How can an antibody grip a site where exposed backbone runs between acidic and basic side chains, with only scattered nonpolar patches? That is the problem posed by this target, a HicA family toxin from a type II toxin-antitoxin system. All structures and outcomes here are computed, and none comes from an assay.

Target sequence: MKAKHRKTLQAVFTKPTLPGIIFSDMESLVIAVGGLIRESEGSRVVFELNGKRLYPHRPHPGKEAKRYQVEELRELLTSQGITP

Starting antibody Fv: VH: EVQLVESGGGLVQPGGSLRLSCAASGFSFSSYTMNWVRQAPGKGLEWVGEINKVNGVTTTHYAESVKGRFTISRDDSKNSLYLQMNSLKTEDTAVYYCARNYQRNDGDDDDDDDRGPWGQGTTVTVSS VL: DIVMTQTPLSLSVTPGQPASISCKSSQSLESSDGSNLLNWVLQKPGQSPQRLIYEASNRFSGVPDRFSGSGSGTDFTLKISRVEAEDVGVYYCMQTPPYLTFGQGTKLEIK

A model of the two together, with the target as the first chain:
Amino acid sequence: MKAKHRKTLQAVFTKPTLPGIIFSDMESLVIAVGGLIRESEGSRVVFELNGKRLYPHRPHPGKEAKRYQVEELRELLTSQGITP
Amino acid sequence: EVQLVESGGGLVQPGGSLRLSCAASGFSFSSYTMNWVRQAPGKGLEWVGEINKVNGVTTTHYAESVKGRFTISRDDSKNSLYLQMNSLKTEDTAVYYCARNYQRNDGDDDDDDDRGPWGQGTTVTVSS
Amino acid sequence: DIVMTQTPLSLSVTPGQPASISCKSSQSLESSDGSNLLNWVLQKPGQSPQRLIYEASNRFSGVPDRFSGSGSGTDFTLKISRVEAEDVGVYYCMQTPPYLTFGQGTKLEIK
């Protein structure tokens, strides 16, 4: 795993949940760990990892993920055995 | 104003080919997943396929009934979506619609970009 | 593949009376954040389809408030509190991920 993605992974797992994590960096992390990123309706993106799916809204305006979206990704990654 | 206009429909014999076009305007075409949906005479709506991005790569998916015979493509420089239909069958007779995904922009009112527009359709008749 | 089953397939209603349309999916449409990813679509006679409801219960802008959606998981309902002549057409439930899937449609007619 590249250092950029490892940094994002560490940020996603930081508690209390960080503000300011860039949503597209979370997308890149999902791809880096073997997942799929697919567009969906309603300004949603599908984060898929080993058949498990999240349907987060992309931020608009801005670039930052909401804290609850970071927590959802952390939960998905944990459920698939992916930790920093 | 968001607009989708289908064209290229017509009468074709079984085994023939036809190419449909969908001209898009009023929105950032390259940013959206596009779908083809059809409706046979007196029947309901049936999804035909999509053109989407998967891991940043333009990717197509098709209903089983058309897989291997139909190809969806897009040209973002022309704001156009295409459906190449090969090996046509009588059961492909339908009105064909192009459709864009809807979008939610929280707090926006009267924004047609939020609704996921459909074109007016183009008719394909496959008959001997 | 997800199968969407609508009931009834045809409905004839006196103006001013309520109407109710059911949609059942073969799989849950609930996402991990609790949202139900189901749309309702209306096709008026001679027109292309148009969306009415997203995420089971939210009206698109400009849709009259006499239209309401409800339900979760696999069971969804569209209600029209007071049917008007302009409501005539075919109503479809439609789910979006992974791909668009439609119910068979419910034709609403005025008595």

Numbering is sequential along each chain. Antibody residues are marked heavy or light, and the rest belong to the target.

## Light 31: threonine

Light Ser31, in CDR-L1, grazes target Arg44 and Tyr55. Would you agree that threonine in its place makes a better binder than the start?

Prediction: Agree, it binds better. Threonine rests against Tyr55, probably helped by its extra methyl group. This candidate becomes the current lead.

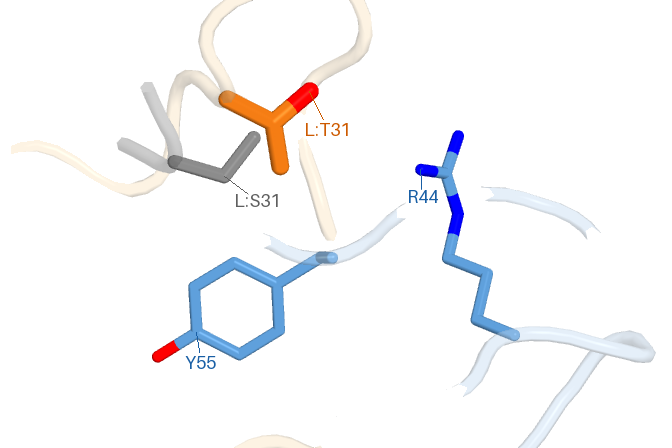
Threonine (orange) in place of light Ser31 (gray), with target Arg44 and Tyr55 (blue). Here and below, any dashes link polar atoms that lie close in one sampled model; the description keeps to bonds found in a majority of the models.

## Heavy 102: phenylalanine

Heavy Tyr102, in CDR-H3, lies against Glu41 and Gly42 and hydrogen-bonds to both through its backbone. Is phenylalanine in its place affinity-enhancing, affinity-reducing or neutral?

Prediction: Strongly affinity-reducing. No reliable bound arrangement emerges. The old contacts do not explain why removing a hydroxyl costs so much.

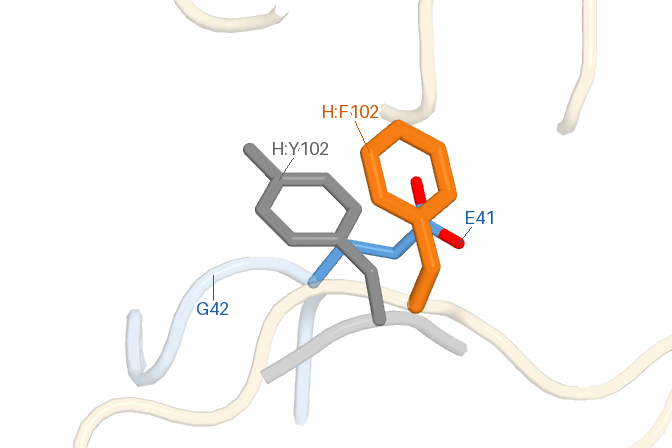
Phenylalanine in place of heavy Tyr102, overlaid on the earlier pose, with target Glu41 and Gly42.

## Light 94: asparagine

Light Met94, in CDR-L3, just brushes Glu41. With asparagine in its place, is the candidate likely to gain or lose affinity?

Prediction: Likely to lose it. Asparagine makes no lasting target contact, and CDR-H2 contacts shift, with heavy Asn55 losing its bond to Gly35. Methionine may support the binding surface from within.

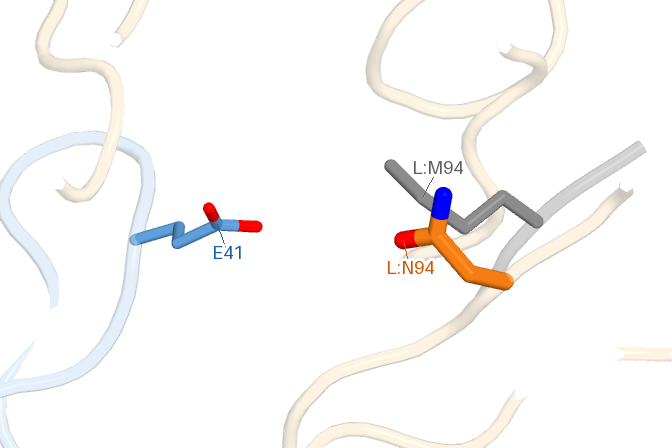
Asparagine in place of light Met94, with target Glu41.

## Heavy 52: serine

Heavy Asn52, in CDR-H2, touches Glu39 and hydrogen-bonds to its backbone. Is serine in its place an improvement?

Prediction: No, a regression. Serine only skims Arg38 and is probably too short to reach the backbone of that target strand.

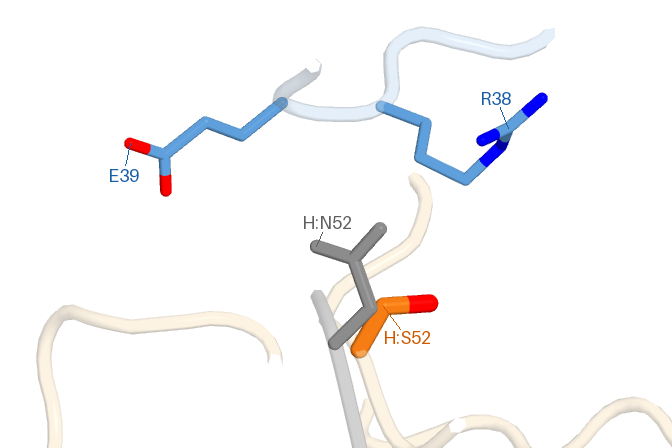
Serine in place of heavy Asn52, with target Arg38 and Glu39.

## Light 33: glutamate

Light Asp33, in CDR-L1, forms a salt bridge with Arg44 and touches Tyr68. Is glutamate in its place deleterious to binding?

Prediction: No, it is about neutral. The longer acid loses the Tyr68 contact and approaches the like-charged Glu72, but keeps the salt bridge, which may be what counts. The current lead keeps aspartate.

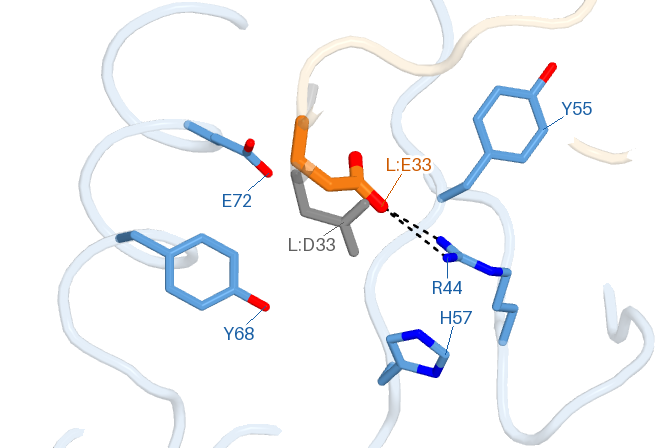
Glutamate in place of light Asp33, with target Arg44, Tyr68 and Glu72.

## Light 33: tyrosine

Is binding impaired by tyrosine in place of light Asp33, the partner of Arg44 and neighbour of Tyr68?

Prediction: Yes, severely impaired. The candidate cannot be placed on the target with confidence. A bulky, uncharged ring presumably cannot stand in for the salt bridge.

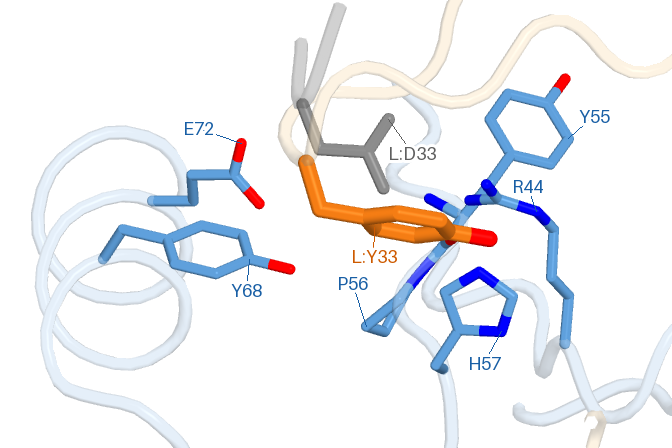
Tyrosine in place of light Asp33, overlaid on the earlier pose, with target Arg44, Tyr55 and Tyr68.

## Heavy 101: proline

Heavy Asn101, in CDR-H3, sits against Glu41. Would you agree that proline in its place beats the current lead?

Prediction: Disagree; it binds worse. Proline still meets Glu41, but CDR-H2 gives up contacts with Gly35 and Leu36 for others further along the strand. The rigid ring may alter how the antibody is seated.

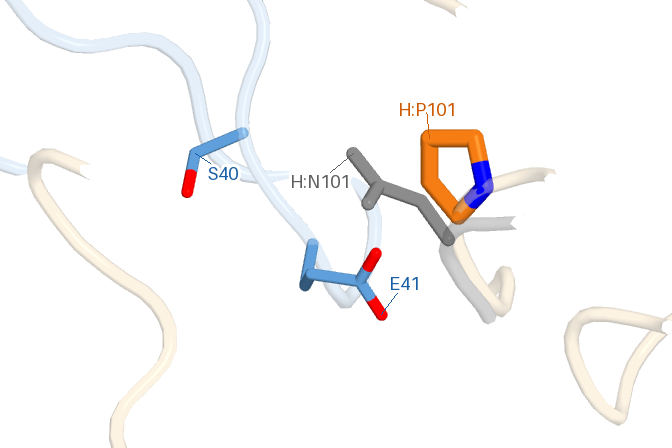
Proline in place of heavy Asn101, with target Ser40 and Glu41.

## Heavy 55: arginine

Heavy Asn55, in CDR-H2, touches Ile31 and Leu36 and hydrogen-bonds to the backbone of Gly35 and Ile37. Does arginine in its place enhance affinity, reduce it or leave it alone?

Prediction: It reduces affinity. Arginine keeps the Ile31 contact, forms a salt bridge with Glu27 and hydrogen-bonds to Ser28. These gains apparently do not repay the lost backbone bonds.

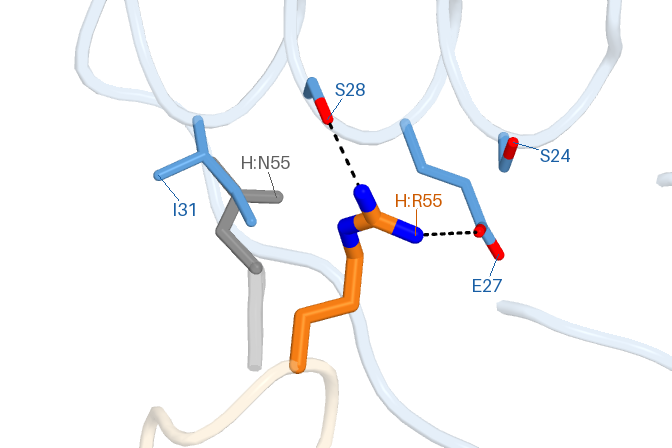
Arginine in place of heavy Asn55, the old binder overlaid on the new pose, with target Glu27, Ser28 and Ile31.

## Heavy 54: aspartate

Heavy Val54, in CDR-H2, leans on Leu36 and Arg38. Is aspartate in its place likely to gain or lose affinity?

Prediction: Likely to lose it. Aspartate still touches Leu36 and adds a salt bridge with Arg38, while heavy Tyr102 loses its bond to Glu41. Stripping water from the acid may cost more than the bridge returns.

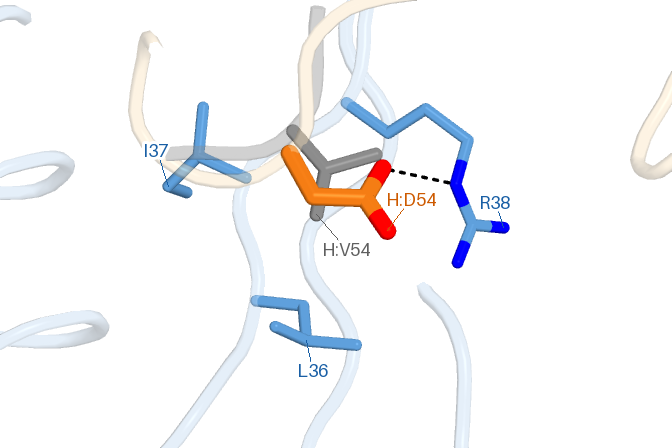
Aspartate in place of heavy Val54, with target Leu36, Ile37 and Arg38.

## Heavy 58: tyrosine

Heavy Thr58, in CDR-H2, has no persistent target contact. Does tyrosine in its place improve binding?

Prediction: Yes, an improvement. Tyrosine has no lasting contact either, though light Pro97 now meets Val46. The contacts offer no clear explanation, and the effect may be indirect. The swap joins light Thr31 in the current lead.

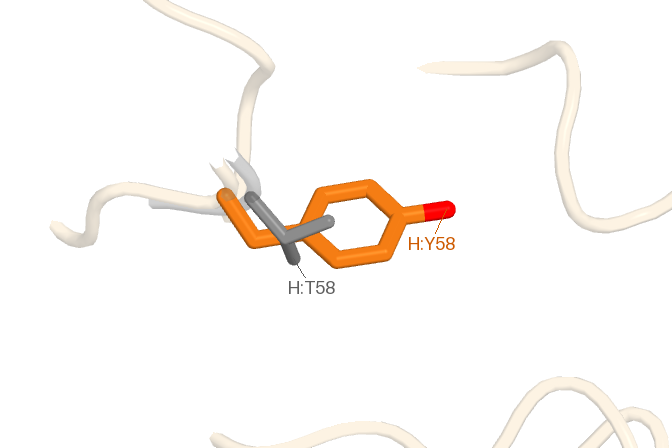
Tyrosine in place of heavy Thr58, with no target residue near enough to draw.

## Heavy 102: arginine

Is arginine in place of heavy Tyr102, which touches and hydrogen-bonds to Glu41 and Gly42, deleterious to binding?

Prediction: No; it is highly advantageous. Arginine keeps the packing and backbone bond with Glu41 and forms a salt bridge to it, while light Arg51 loses its own. Heavy Gln103 now touches Glu41 and Gly42, and heavy Lys53 rests on Glu39. A long, positive side chain plausibly suits this acid by combining packing with charge pairing. The current lead takes this swap too.

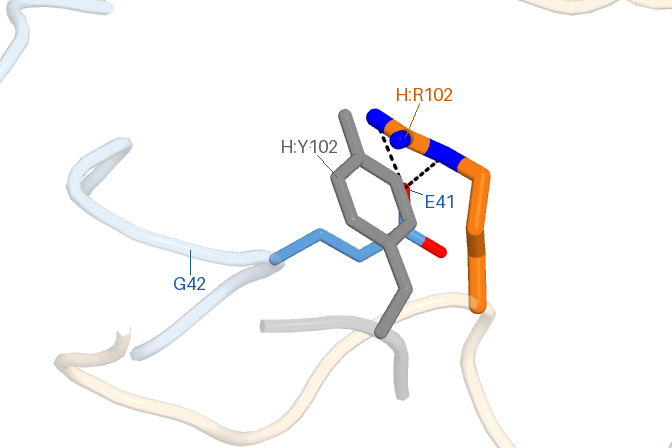
Arginine in place of heavy Tyr102, with target Glu41 and Gly42.

## Light 97: tryptophan

Light Pro97, in CDR-L3, nestles among Ser40, Arg44, Val46 and Tyr55. Is binding impaired by tryptophan in its place?

Prediction: Yes, greatly impaired. Tryptophan touches Arg53 and Tyr55 and hydrogen-bonds to the latter, but leaves Ser40, Arg44 and Val46. It is probably too large for proline's niche.

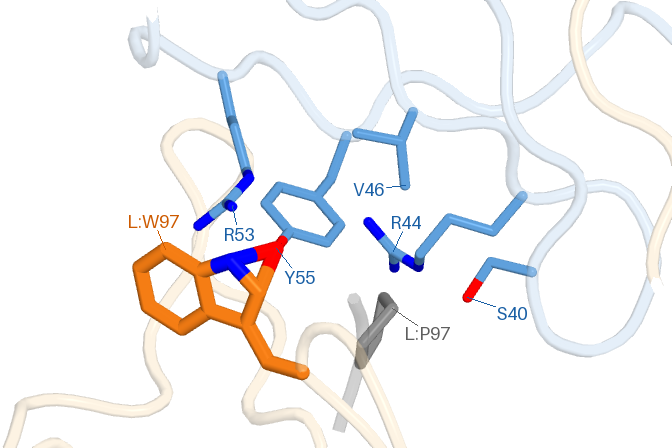
Tryptophan in place of light Pro97, with target Ser40, Arg44, Val46, Arg53 and Tyr55.

## Heavy 101: arginine

Would you agree that arginine in place of heavy Asn101, which rests on Glu41, makes a better binder than the current lead?

Prediction: Disagree; it binds far worse. No convincing complex forms. Despite the nearby acid, there may be no room for so long a side chain.

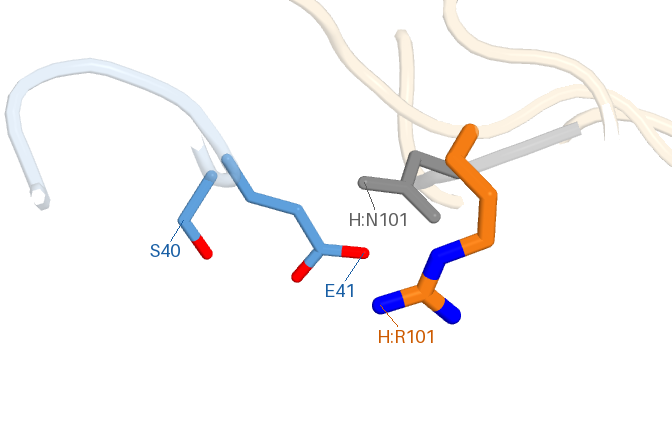
Arginine in place of heavy Asn101, overlaid on the earlier pose, with target Ser40 and Glu41.

## Heavy 101: tyrosine

Is tyrosine in place of heavy Asn101, beside Glu41, affinity-enhancing, affinity-reducing or neutral?

Prediction: Sharply affinity-reducing. Tyrosine still touches Glu41, but that acid's salt bridge passes from heavy Arg102 back to light Arg51, and heavy Arg104 loses its backbone bond with Gly42. The ring probably displaces its loop neighbours.

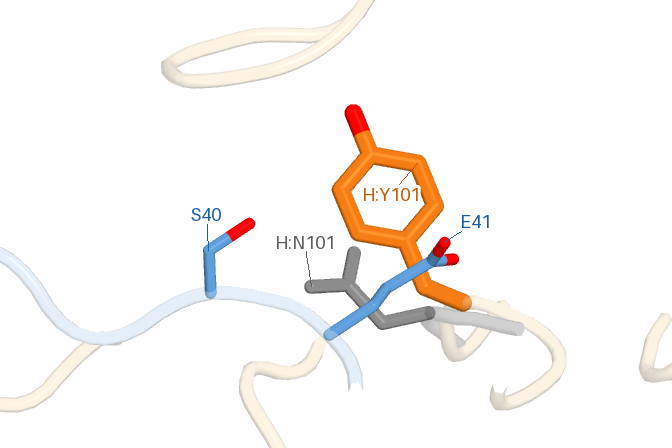
Tyrosine in place of heavy Asn101, with target Ser40 and Glu41.

## Heavy 101: isoleucine

With isoleucine in place of heavy Asn101, which contacts Glu41, is affinity likely to rise or fall?

Prediction: Likely to fall steeply. No dependable binding position is found. Isoleucine is near asparagine in size, so shape or polarity probably matters as well.

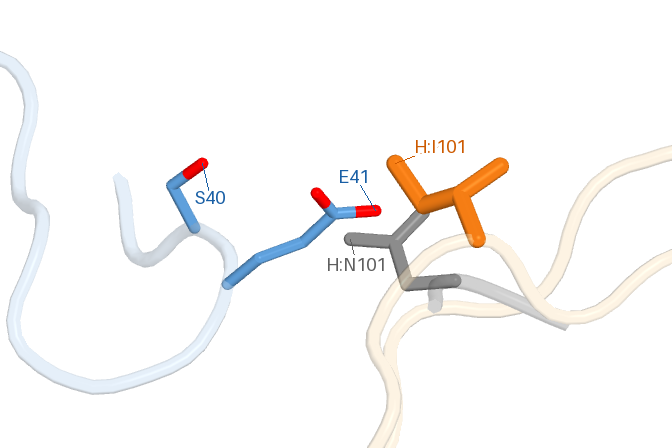
Isoleucine in place of heavy Asn101, overlaid on the earlier pose, with target Ser40 and Glu41.

## Heavy 101: histidine

Does histidine in place of heavy Asn101, against Glu41, represent an improvement?

Prediction: No, a large regression. Histidine keeps the Glu41 contact, but heavy Asp106 loses its backbone bond with Gly42 and its salt bridge with Arg58. Even a polar ring seems to disturb the loop.

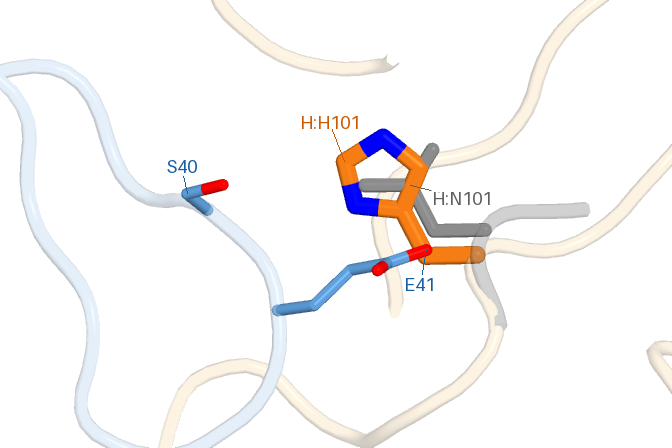
Histidine in place of heavy Asn101, with target Ser40 and Glu41.

## Heavy 55: methionine

Heavy Asn55 holds the backbone of Gly35 and Ile37 while touching Ile31 and Leu36. Is methionine in its place deleterious?

Prediction: Yes, very deleterious. Methionine retains only Ile31, and heavy Lys53 loses its backbone bond with Glu39. Without the short amide, CDR-H2 probably loosens from the strand.

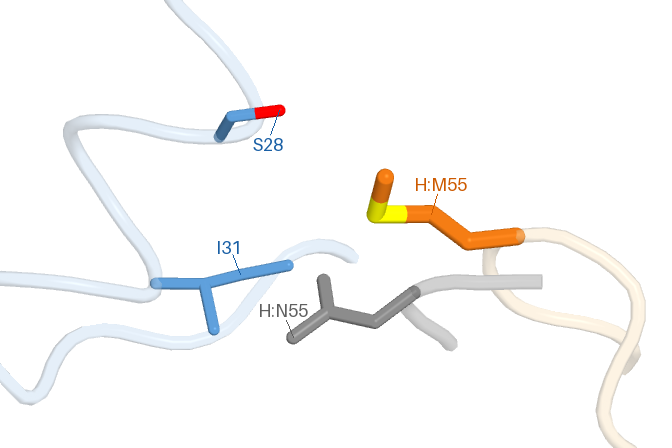
Methionine in place of heavy Asn55, the old binder overlaid on the new pose, with target Ser28 and Ile31.

## Light 33: isoleucine

In the current lead, light Asp33 pairs with Arg44 and hydrogen-bonds to His57. Is binding impaired by isoleucine in its place?

Prediction: Yes, badly impaired. No trustworthy bound structure results, probably because a hydrocarbon side chain can supply neither interaction.

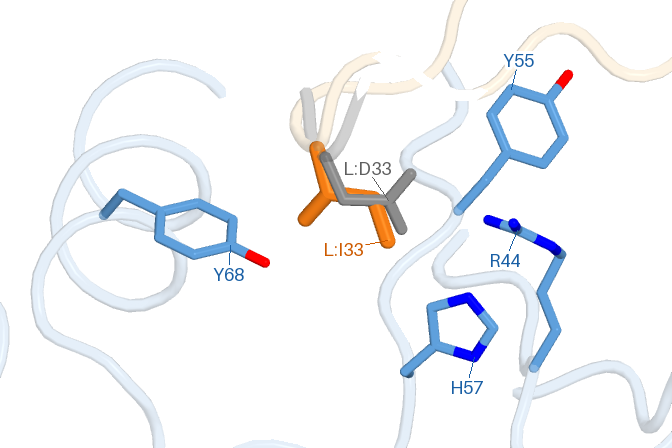
Isoleucine in place of light Asp33, overlaid on the earlier pose, with target Arg44 and His57.

## Which candidate ranks highest?

The best carries threonine in place of light Ser31, tyrosine in place of heavy Thr58 and arginine in place of heavy Tyr102. It is predicted to bind far better than the start.

Final sequence: VH: EVQLVESGGGLVQPGGSLRLSCAASGFSFSSYTMNWVRQAPGKGLEWVGEINKVNGVYTTHYAESVKGRFTISRDDSKNSLYLQMNSLKTEDTAVYYCARNRQRNDGDDDDDDDRGPWGQGTTVTVSS VL: DIVMTQTPLSLSVTPGQPASISCKSSQSLETSDGSNLLNWVLQKPGQSPQRLIYEASNRFSGVPDRFSGSGSGTDFTLKISRVEAEDVGVYYCMQTPPYLTFGQGTKLEIK

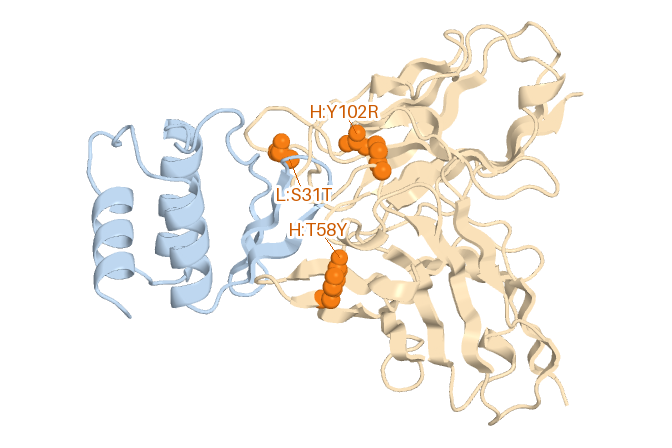
The final complex, target pale blue and binder pale orange, with side chains that differ from the start as orange spheres.

## What does this target want from a binder?

Along the target backbone from Gly35 to Glu39, the predictions favor short, hydrogen-bonding amides at heavy 52 and 55, with nonpolar valine at heavy 54. At Glu41 they favor arginine at heavy 102, beside an asparagine at heavy 101 that outranks every replacement tried. Around Arg44 and Tyr55 they favor an acid at light 33, threonine at light 31 and compact proline at light 97. Light Met94 and heavy Tyr58 are preferred despite little or no direct contact.

They argue against removing the charge at light 33, putting bulky side chains at heavy 101 or light 97, and trading backbone hydrogen bonds or a nonpolar side chain in CDR-H2 for a new salt bridge.